Side-chain replacements in a minibinder for a DUF2384 protein

The target is a DUF2384 domain-containing protein from Pseudomonadota, and the sequence used here may be just one domain of it. The site is a largely helical surface near its N-terminus, where a hydrophobic patch is bordered by basic and polar side chains. All structures and binding outcomes below are computed predictions, and none has been measured in an assay.

Target sequence: MLKRAPRPTADRAKVLSQALSQVAGRLEIGPTEIGQIVGVSQPTASRLLHGSYNLKETGKEWELSTHLVRLYRSLFSLVGGDEALARGWLRSANDAFFGQRPIDVIKRIDGLLNVCDYLDTHRARV

Starting minibinder, 76 residues: MTREEFKERAREILDAFEEAGGEVNEEVARLLDELGEAAEEEADDDTEEKILEILAAYQYFSNDELEKALEKFIND

Here is the predicted structure of the unmutated complex.
């Protein structure tokens, strides 16, 4: 299997932006919460989700968006492809996060990374 | 390159993907890279958007998602 990275050009920005838009739709995360998670204003998040804005490869929003897409992949795998379960998990109070909902935890960068690590660890055991 | 020609390319990719057992081998990956390059240079905005869904599935999602994105574009 070829493991080369995509071209480091506008294509990468467009591809990640498309992936993020799909993740937001599948998890039903609106522009306000997307902005809080990836570090952009709500108007910018709205444009991103409607395809009229592309992430910049060098920005914090790129890094945070990559982590959110990773989170989705791990969560989707854990729930066996059931997106309703994924949406529910994200919004259910969880003792692993001290009773917080994962959707609230991921609005902080340390929380986003912690939830990603949690999902990665647990998807291998389910 | 016309939208129909892009669909023909996507069909060739889907055929190669299915022949590989539903996996992205070196041939499928090469064809996907070529599709993305052609779309960036020659596709109209709507066609490019659909191809970006294919590339997003290839880069960030699963093989099942890739298959679905290819089928959706081919039948669109």
């Amino acid at each position: 299997m070829l493991k080369r990275a995509p071209r480091p050009t506008a294509d990468r920005a467009k591809v990640l932006s498309q992936a993020l838009s799909q993740v937001a739709g599948r998890l039903e995360i609106g522009p306000t919460e997307i902005g809080q998670i990836v570090g952009v204003s709500q108007p910018t998040a709205s444009r991103l989700l409607h395809g009229s804005y592309n992430l910049k490869e060098t920005g914090k929003e790129w890094e945070l968006s990559t982590h959110l897409v990773r989170l989705y992949r791990s969560l989707f795998s854990l729930v066996g492809g059931d997106e309703a379960l994924a949406r529910g998990w994200l919004r259910s109070a969880n003792d692993a996060f001290f009773g917080q909902r994962p959707i609230d935890v991921i609005k902080r960068i340390d929380g986003l990374l912690n939830v990603c690590d949690y999902l990665d660890t647990h998807r291998a055991r389910v | 390159m016309t939208r129909e020609e892009f669909k023909e390319r996507a069909r060739e990719i889907l055929d190669a993907f299915e022949e590989a057992g539903g996996e992205v081998n070196e041939e499928v990956a090469r064809l996907l890279d070529e599709l993305g390059e052609a779309a960036e240079e020659e596709a109209d905005d709507d066609t490019e958007e659909k191809i970006l869904e294919i590339l997003a599935a290839y880069q960030y999602f699963s093989n099942d998602e890739l298959e679905k994105a290819l089928e959706k574009f081919i039948n669109d």

At the start, binder helix 3 lays L52, E53, L55, A56, Q59, Y60 and F61 along the target stretch from K14 to V23. On the flanks, binder E48 pairs with target K14, and binder E65 with target R26. Each candidate is made from, and compared with, the best design so far, the incumbent. Replacements are always in the binder.

1. Per the model, L52→F/Y60→F probably impairs recognition of the target severely. In the incumbent, both positions belong to helix 3: L52 rests against target K14, V15 and Q18, and Y60 against V15, L16, A19 and V69. The candidate cannot be placed reliably, so there are no new contacts to read. Either a rigid ring at 52 or the missing hydroxyl at 60 could contribute, and this pair cannot separate them.

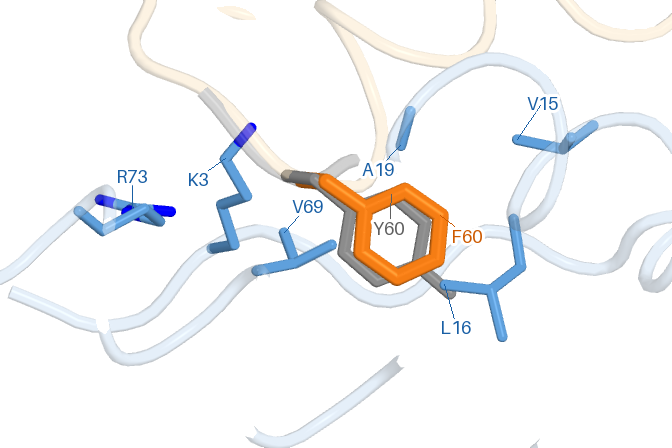
Y60→F beside target K3, V15, L16, A19, V69 and R73, with the old side chain gray, the new one orange and target residues blue, as in every close-up. In every panel, a dashed line is a polar contact in that particular model; the description keeps to bonds found in a majority of the models.

2. With N25→S/Y60→F, the binder is predicted to hold the target less firmly. Position 25 lies in a loop and has no lasting contact with the target before or after. F60 keeps tyrosine's hydrophobic partners, target V15, L16, A19 and V69, so the contacts do not explain the loss. The hydroxyl may matter, but so may the shape of the loop.

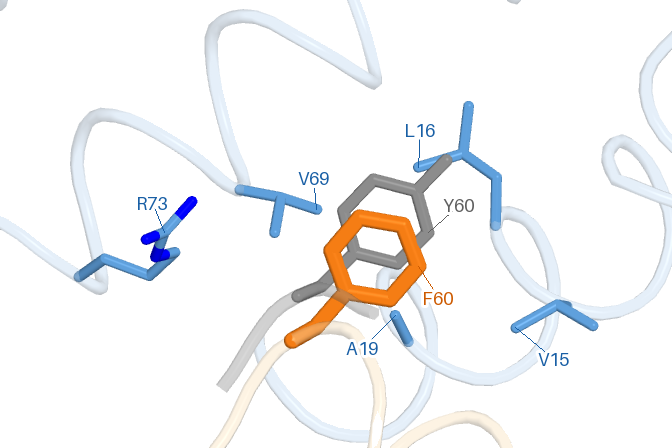
Y60→F with target V15, L16, A19, V69 and R73.

3. If we introduce E40→S, we expect tighter binding. E40, on helix 2, holds its negative charge close to that of target D11, whereas the small, neutral serine only grazes D11. The likely benefit is relief from repulsion, since no substantial new contact appears. This candidate becomes the incumbent.

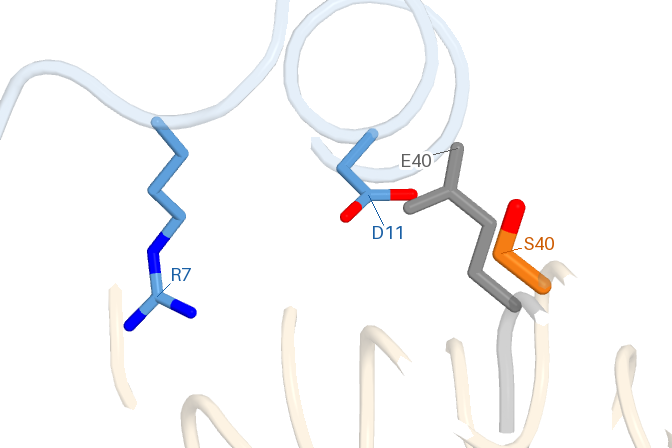
E40→S near target R7 and D11.

4. Given F61→Y, the binder is predicted to bind the target much less readily. F61, on helix 3, nestles among target A19, Q22, V23 and Y72, and with tyrosine the model finds no convincing arrangement of the complex. I suspect this snug, mostly nonpolar spot has neither room nor a partner for a hydroxyl. F61 stays.

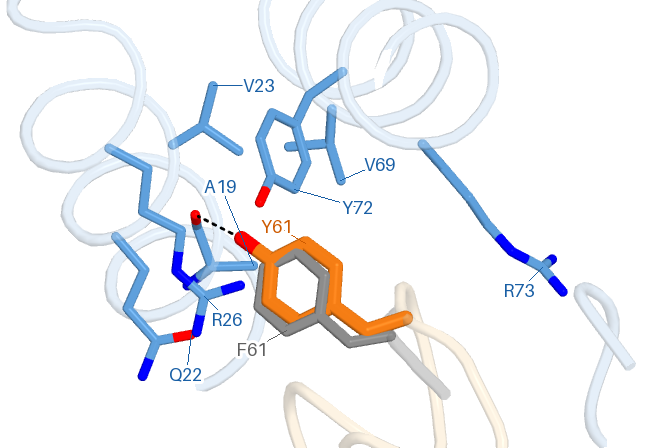
F61→Y among target A19, Q22, V23, R26, V69, Y72 and R73.

5. According to the model, A29→E probably leaves recognition of the target intact. The alanine, on helix 2, makes no steady contact, while the glutamate forms a salt bridge with target R4. An exposed ion pair near a chain end may do little more than repay the cost of ordering and desolvating its partners. The replacement is not kept.

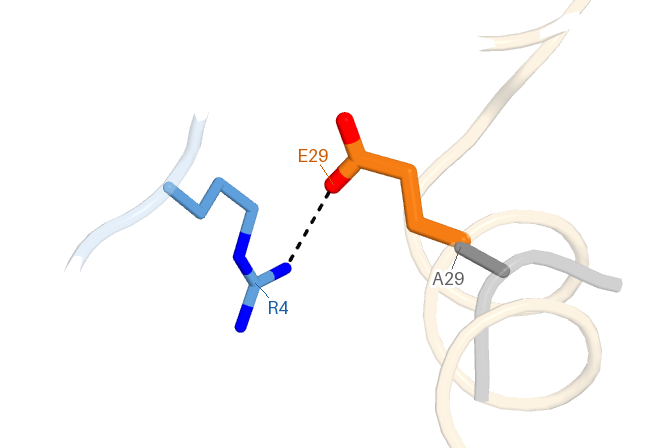
A29→E and target R4.

6. With D33→E, the binder is expected to hold the target about as firmly. D33, also on helix 2, has a salt bridge with target R4; the longer glutamate gives this up and just brushes R7. Gaining a bridge to R4 and losing one have now both made little difference, which suggests that this arginine contributes little. The incumbent is unchanged.

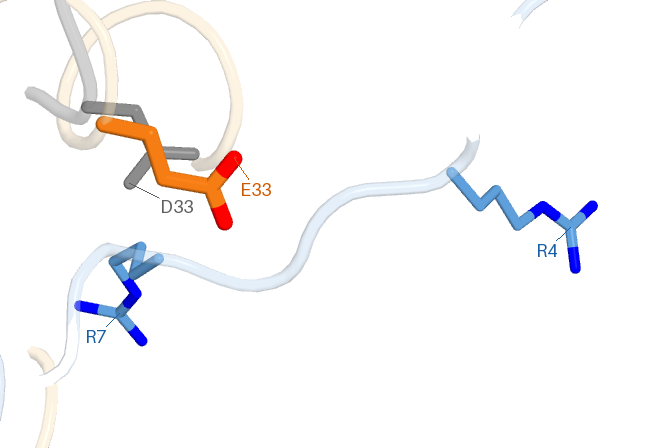
D33→E with target R4 and R7.

7. Introduce D33→E/E37→F, and the prediction is tighter binding. On helix 2, E37 has no steady partner, but F37 lies against P8 and T9 in the target's N-terminal loop. Position 33 exchanges its bridge to target R4 for a hydrogen bond to the backbone of A10. Because D33→E alone is neutral, adding the phenylalanine is what tips the balance, perhaps by steadying the loop where E33 can reach it. Both replacements enter the incumbent.

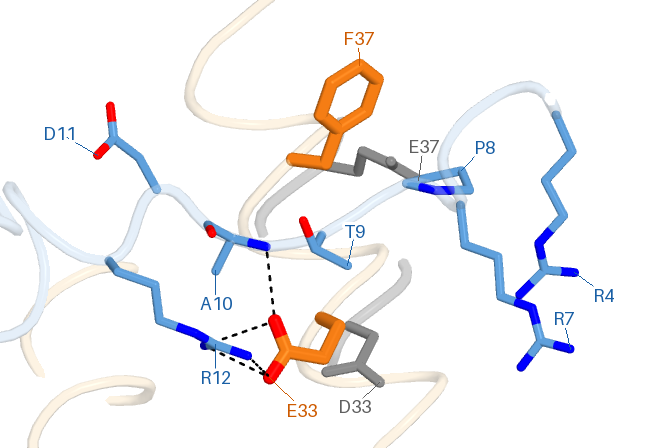
D33→E/E37→F alongside target R4, R7, P8, T9, A10, D11 and R12.

8. Carrying E48→D, the binder is predicted to bind less readily. E48, on helix 3, forms a salt bridge with target K14, and D48 has no persistent contact at all. The charge is the same, so aspartate is probably just too short to reach the lysine. Glutamate is retained.

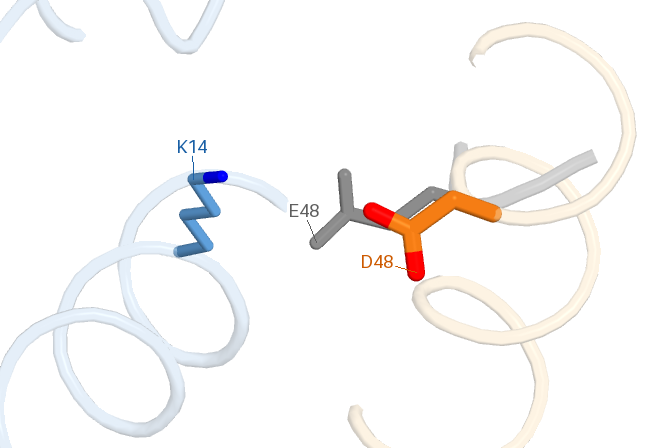
E48→D opposite target K14.

9. In the model, E33→M probably weakens recognition of the target a great deal. The hydrogen bond to the target's A10 backbone disappears, leaving methionine with a glancing contact to P8. Methionine is long enough, but its thioether is a poor substitute for a carboxylate as a hydrogen-bond acceptor. E33 stays.

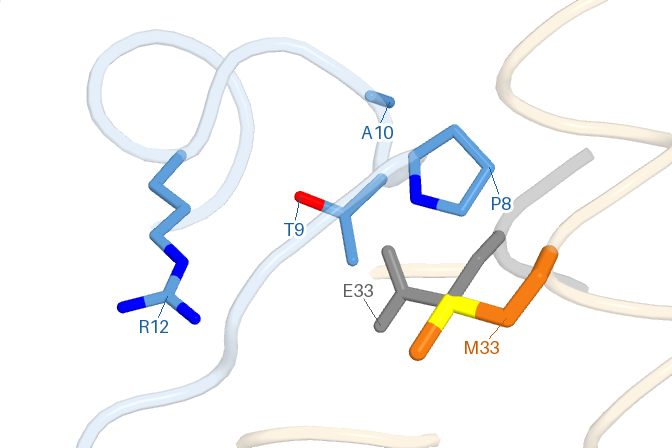
E33→M near target P8, T9, A10 and R12.

10. With E53→K/L55→A, the modelled binder holds the target less firmly. Both helix 3 positions keep their partners, 53 against target Q18 and 55 against V15. Alanine offers the valine less hydrophobic surface, and lysine brings positive charge toward an already basic site. Either could account for the decline, and neither is kept.

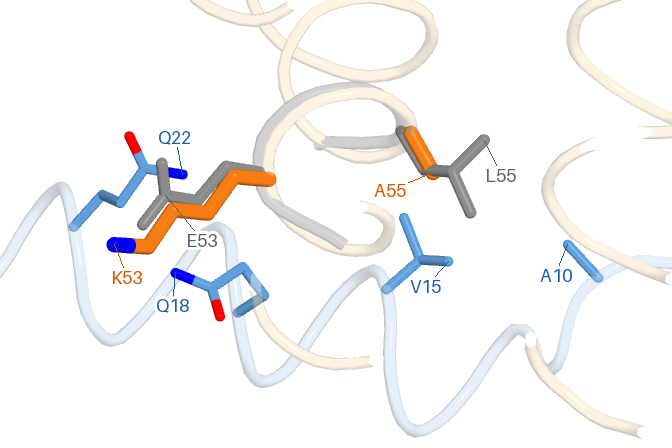
E53→K/L55→A with target A10, V15, Q18 and Q22.

11. If we make S40→N/L52→H, we expect much looser binding. In the incumbent, S40 only skims target K14, while L52 covers K14, V15 and Q18. The candidate yields no dependable complex. A polar imidazole may be a poor cover for the valine, though the larger side chain at 40 cannot be cleared of blame.

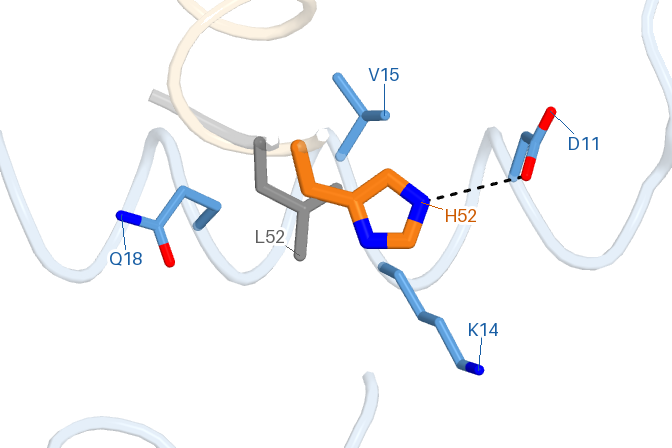
L52→H beside target D11, K14, V15 and Q18.

12. Bearing Q59→W/F61→I, the binder is predicted to bind far less readily. Beforehand, Q59 on helix 3 touches target V15, and F61 sits among A19, Q22, V23 and Y72, with a backbone hydrogen bond to R73. Afterwards the model cannot settle on a placement. Tryptophan may crowd the interface, and the shorter, branched isoleucine may fail to fill the ring's space, but the effects cannot be disentangled.

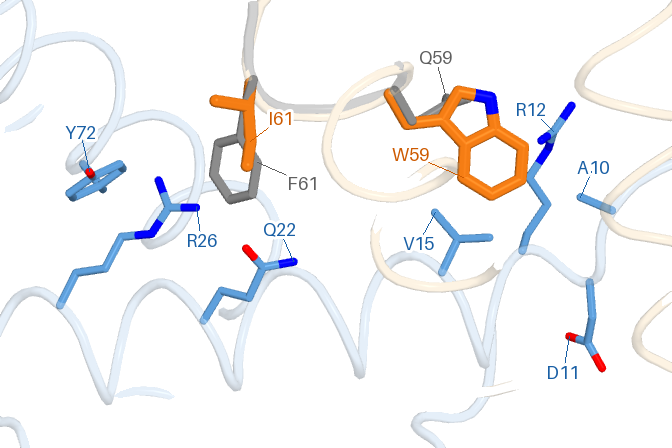
Q59→W/F61→I laid onto the earlier design's pose, with target A10, D11, R12, V15, Q22, R26 and Y72.

13. Per the model, L52→Y probably enhances recognition of the target. Tyrosine keeps leucine's contacts with target K14, V15 and Q18, extends to A10 and D11, and hydrogen-bonds to the D11 backbone. Binder Q59 also gains a hydrogen bond to target R12. The side chain seems well suited to this junction of loop and helix, with a ring for the nonpolar surface and a polar tip for the main chain. This is the new incumbent.

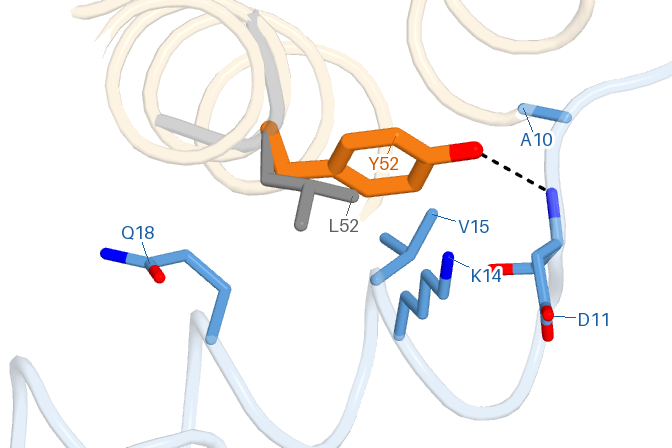
L52→Y against target A10, D11, K14, V15 and Q18.

14. With E33→L, the binder's predicted hold on the target is far weaker. By now E33 lies against target T9, hydrogen-bonds to the A10 backbone, including a main-chain-to-main-chain bond, and forms a salt bridge with R12. Leucine keeps only a faint contact with A10. The damage also spreads: binder F37 loses target P8, and binder Y52 loses A10 and Q18. Together with the methionine result, this suggests that the glutamate positions the loop for its neighbours.

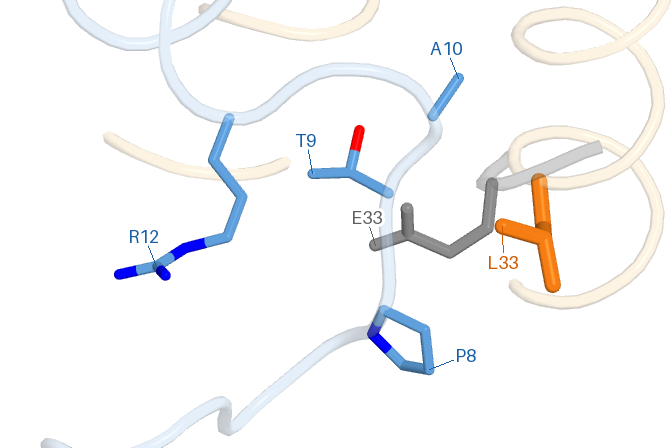
E33→L with target P8, T9, A10 and R12.

15. On introducing Y52→F, we expect looser binding. Phenylalanine still meets target D11, K14 and V15, but the hydrogen bond to the D11 backbone is gone, as are the contacts with A10 and Q18. Only the hydroxyl has been removed, so it appears both to supply the bond and to help seat the ring. Y52 remains.

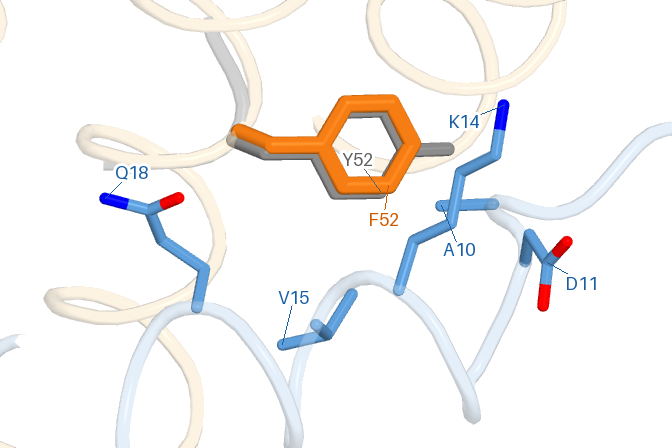
Y52→F against target A10, D11, K14, V15 and Q18.

16. With E33→D/Q59→E in place, predicted binding comes much less readily. D33 pairs with target R7 and abandons T9, A10 and R12. E59 still touches target V15 but lacks glutamine's hydrogen bond to R12, even though an acid might look like a natural partner for arginine. The shorter reach at 33 is a plausible cause, although position 59 may share responsibility.

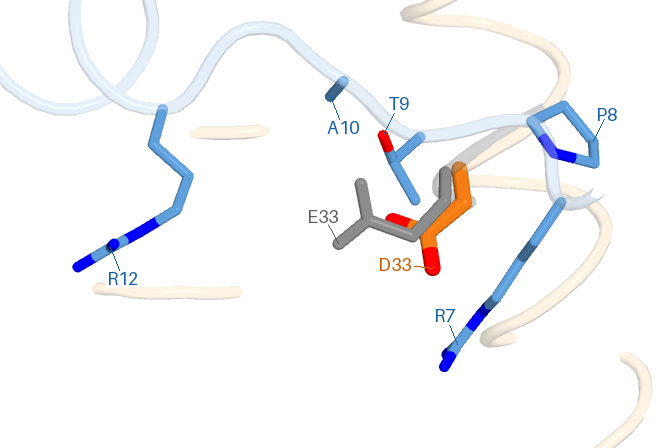
E33→D near target R7, P8, T9, A10 and R12.

17. The model indicates that E33→D/E65→N probably impairs recognition severely. D33 again turns to target R7, while N65, on helix 4, loses the salt bridge to target R26. Binder F37 also leaves target T9, and the unchanged Q59 loses its bond to R12. The recurring shift implicates aspartate, though it is never tested alone in this setting and the cost of N65 is unknown. Aspartate and glutamate perform alike in candidate 6, so the extra length probably matters only once the loop is engaged.

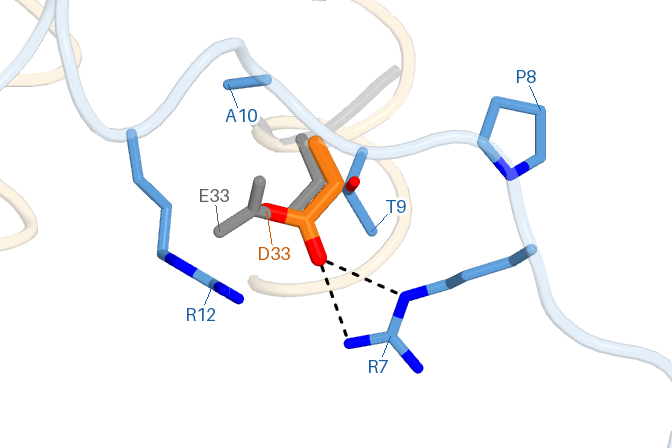
E33→D with target R7, P8, T9, A10 and R12.

18. With F37→E, the binder is predicted to hold the target far less firmly. The ring's close fit against target P8 and T9 gives way to light contacts with P8, T9 and A10. Binder E33 and Q59 both lose their bonds to target R12 as well. This reversion supports the idea that a broad nonpolar face at 37 steadies the loop for the polar interactions nearby. F37 is kept.

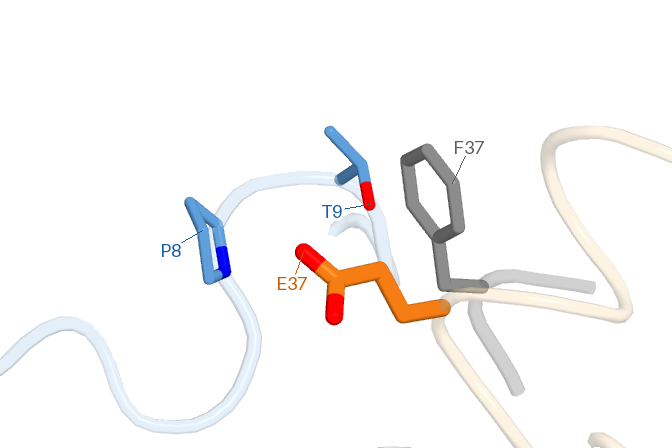
F37→E beside target P8 and T9.

The best design overall is candidate 13, which carries D33→E/E37→F/E40→S/L52→Y. It is predicted to bind far better than the starting design, and its interface is modelled with confidence.

Final sequence: MTREEFKERAREILDAFEEAGGEVNEEVARLLEELGFAASEEADDDTEEKIYEILAAYQYFSNDELEKALEKFIND

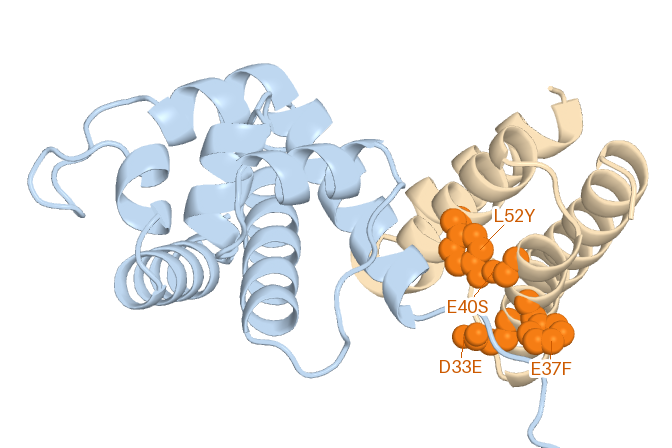
The whole final complex, with the target pale blue, the binder pale orange and the side chains that differ from the start as orange spheres.

The predictions favor a binder that covers the target's helical patch and also secures the loop before it. On the patch, binder L55, A56, Y60 and F61 supply hydrophobic surface against target V15, L16, A19, V23, V69 and Y72, with phenylalanine preferred to tyrosine at 61. On the loop, the favored combination is an aromatic face at 37 for target P8 and T9, a glutamate at 33 for the A10 backbone and R12, and a tyrosine at 52 for the D11 backbone. Around these, binder Q59 bonds to target R12, a full-length glutamate at 48 reaches K14, and E65 pairs with R26, although 59 and 65 are never varied alone.

The predictions argue against an acid at 40 beside target D11, an acid at 37, a hydrophobic side chain at 33, a shortened acid at 48 or probably at 33, and removal of the hydroxyl at 52. Salt bridges to target R4 appear to offer little.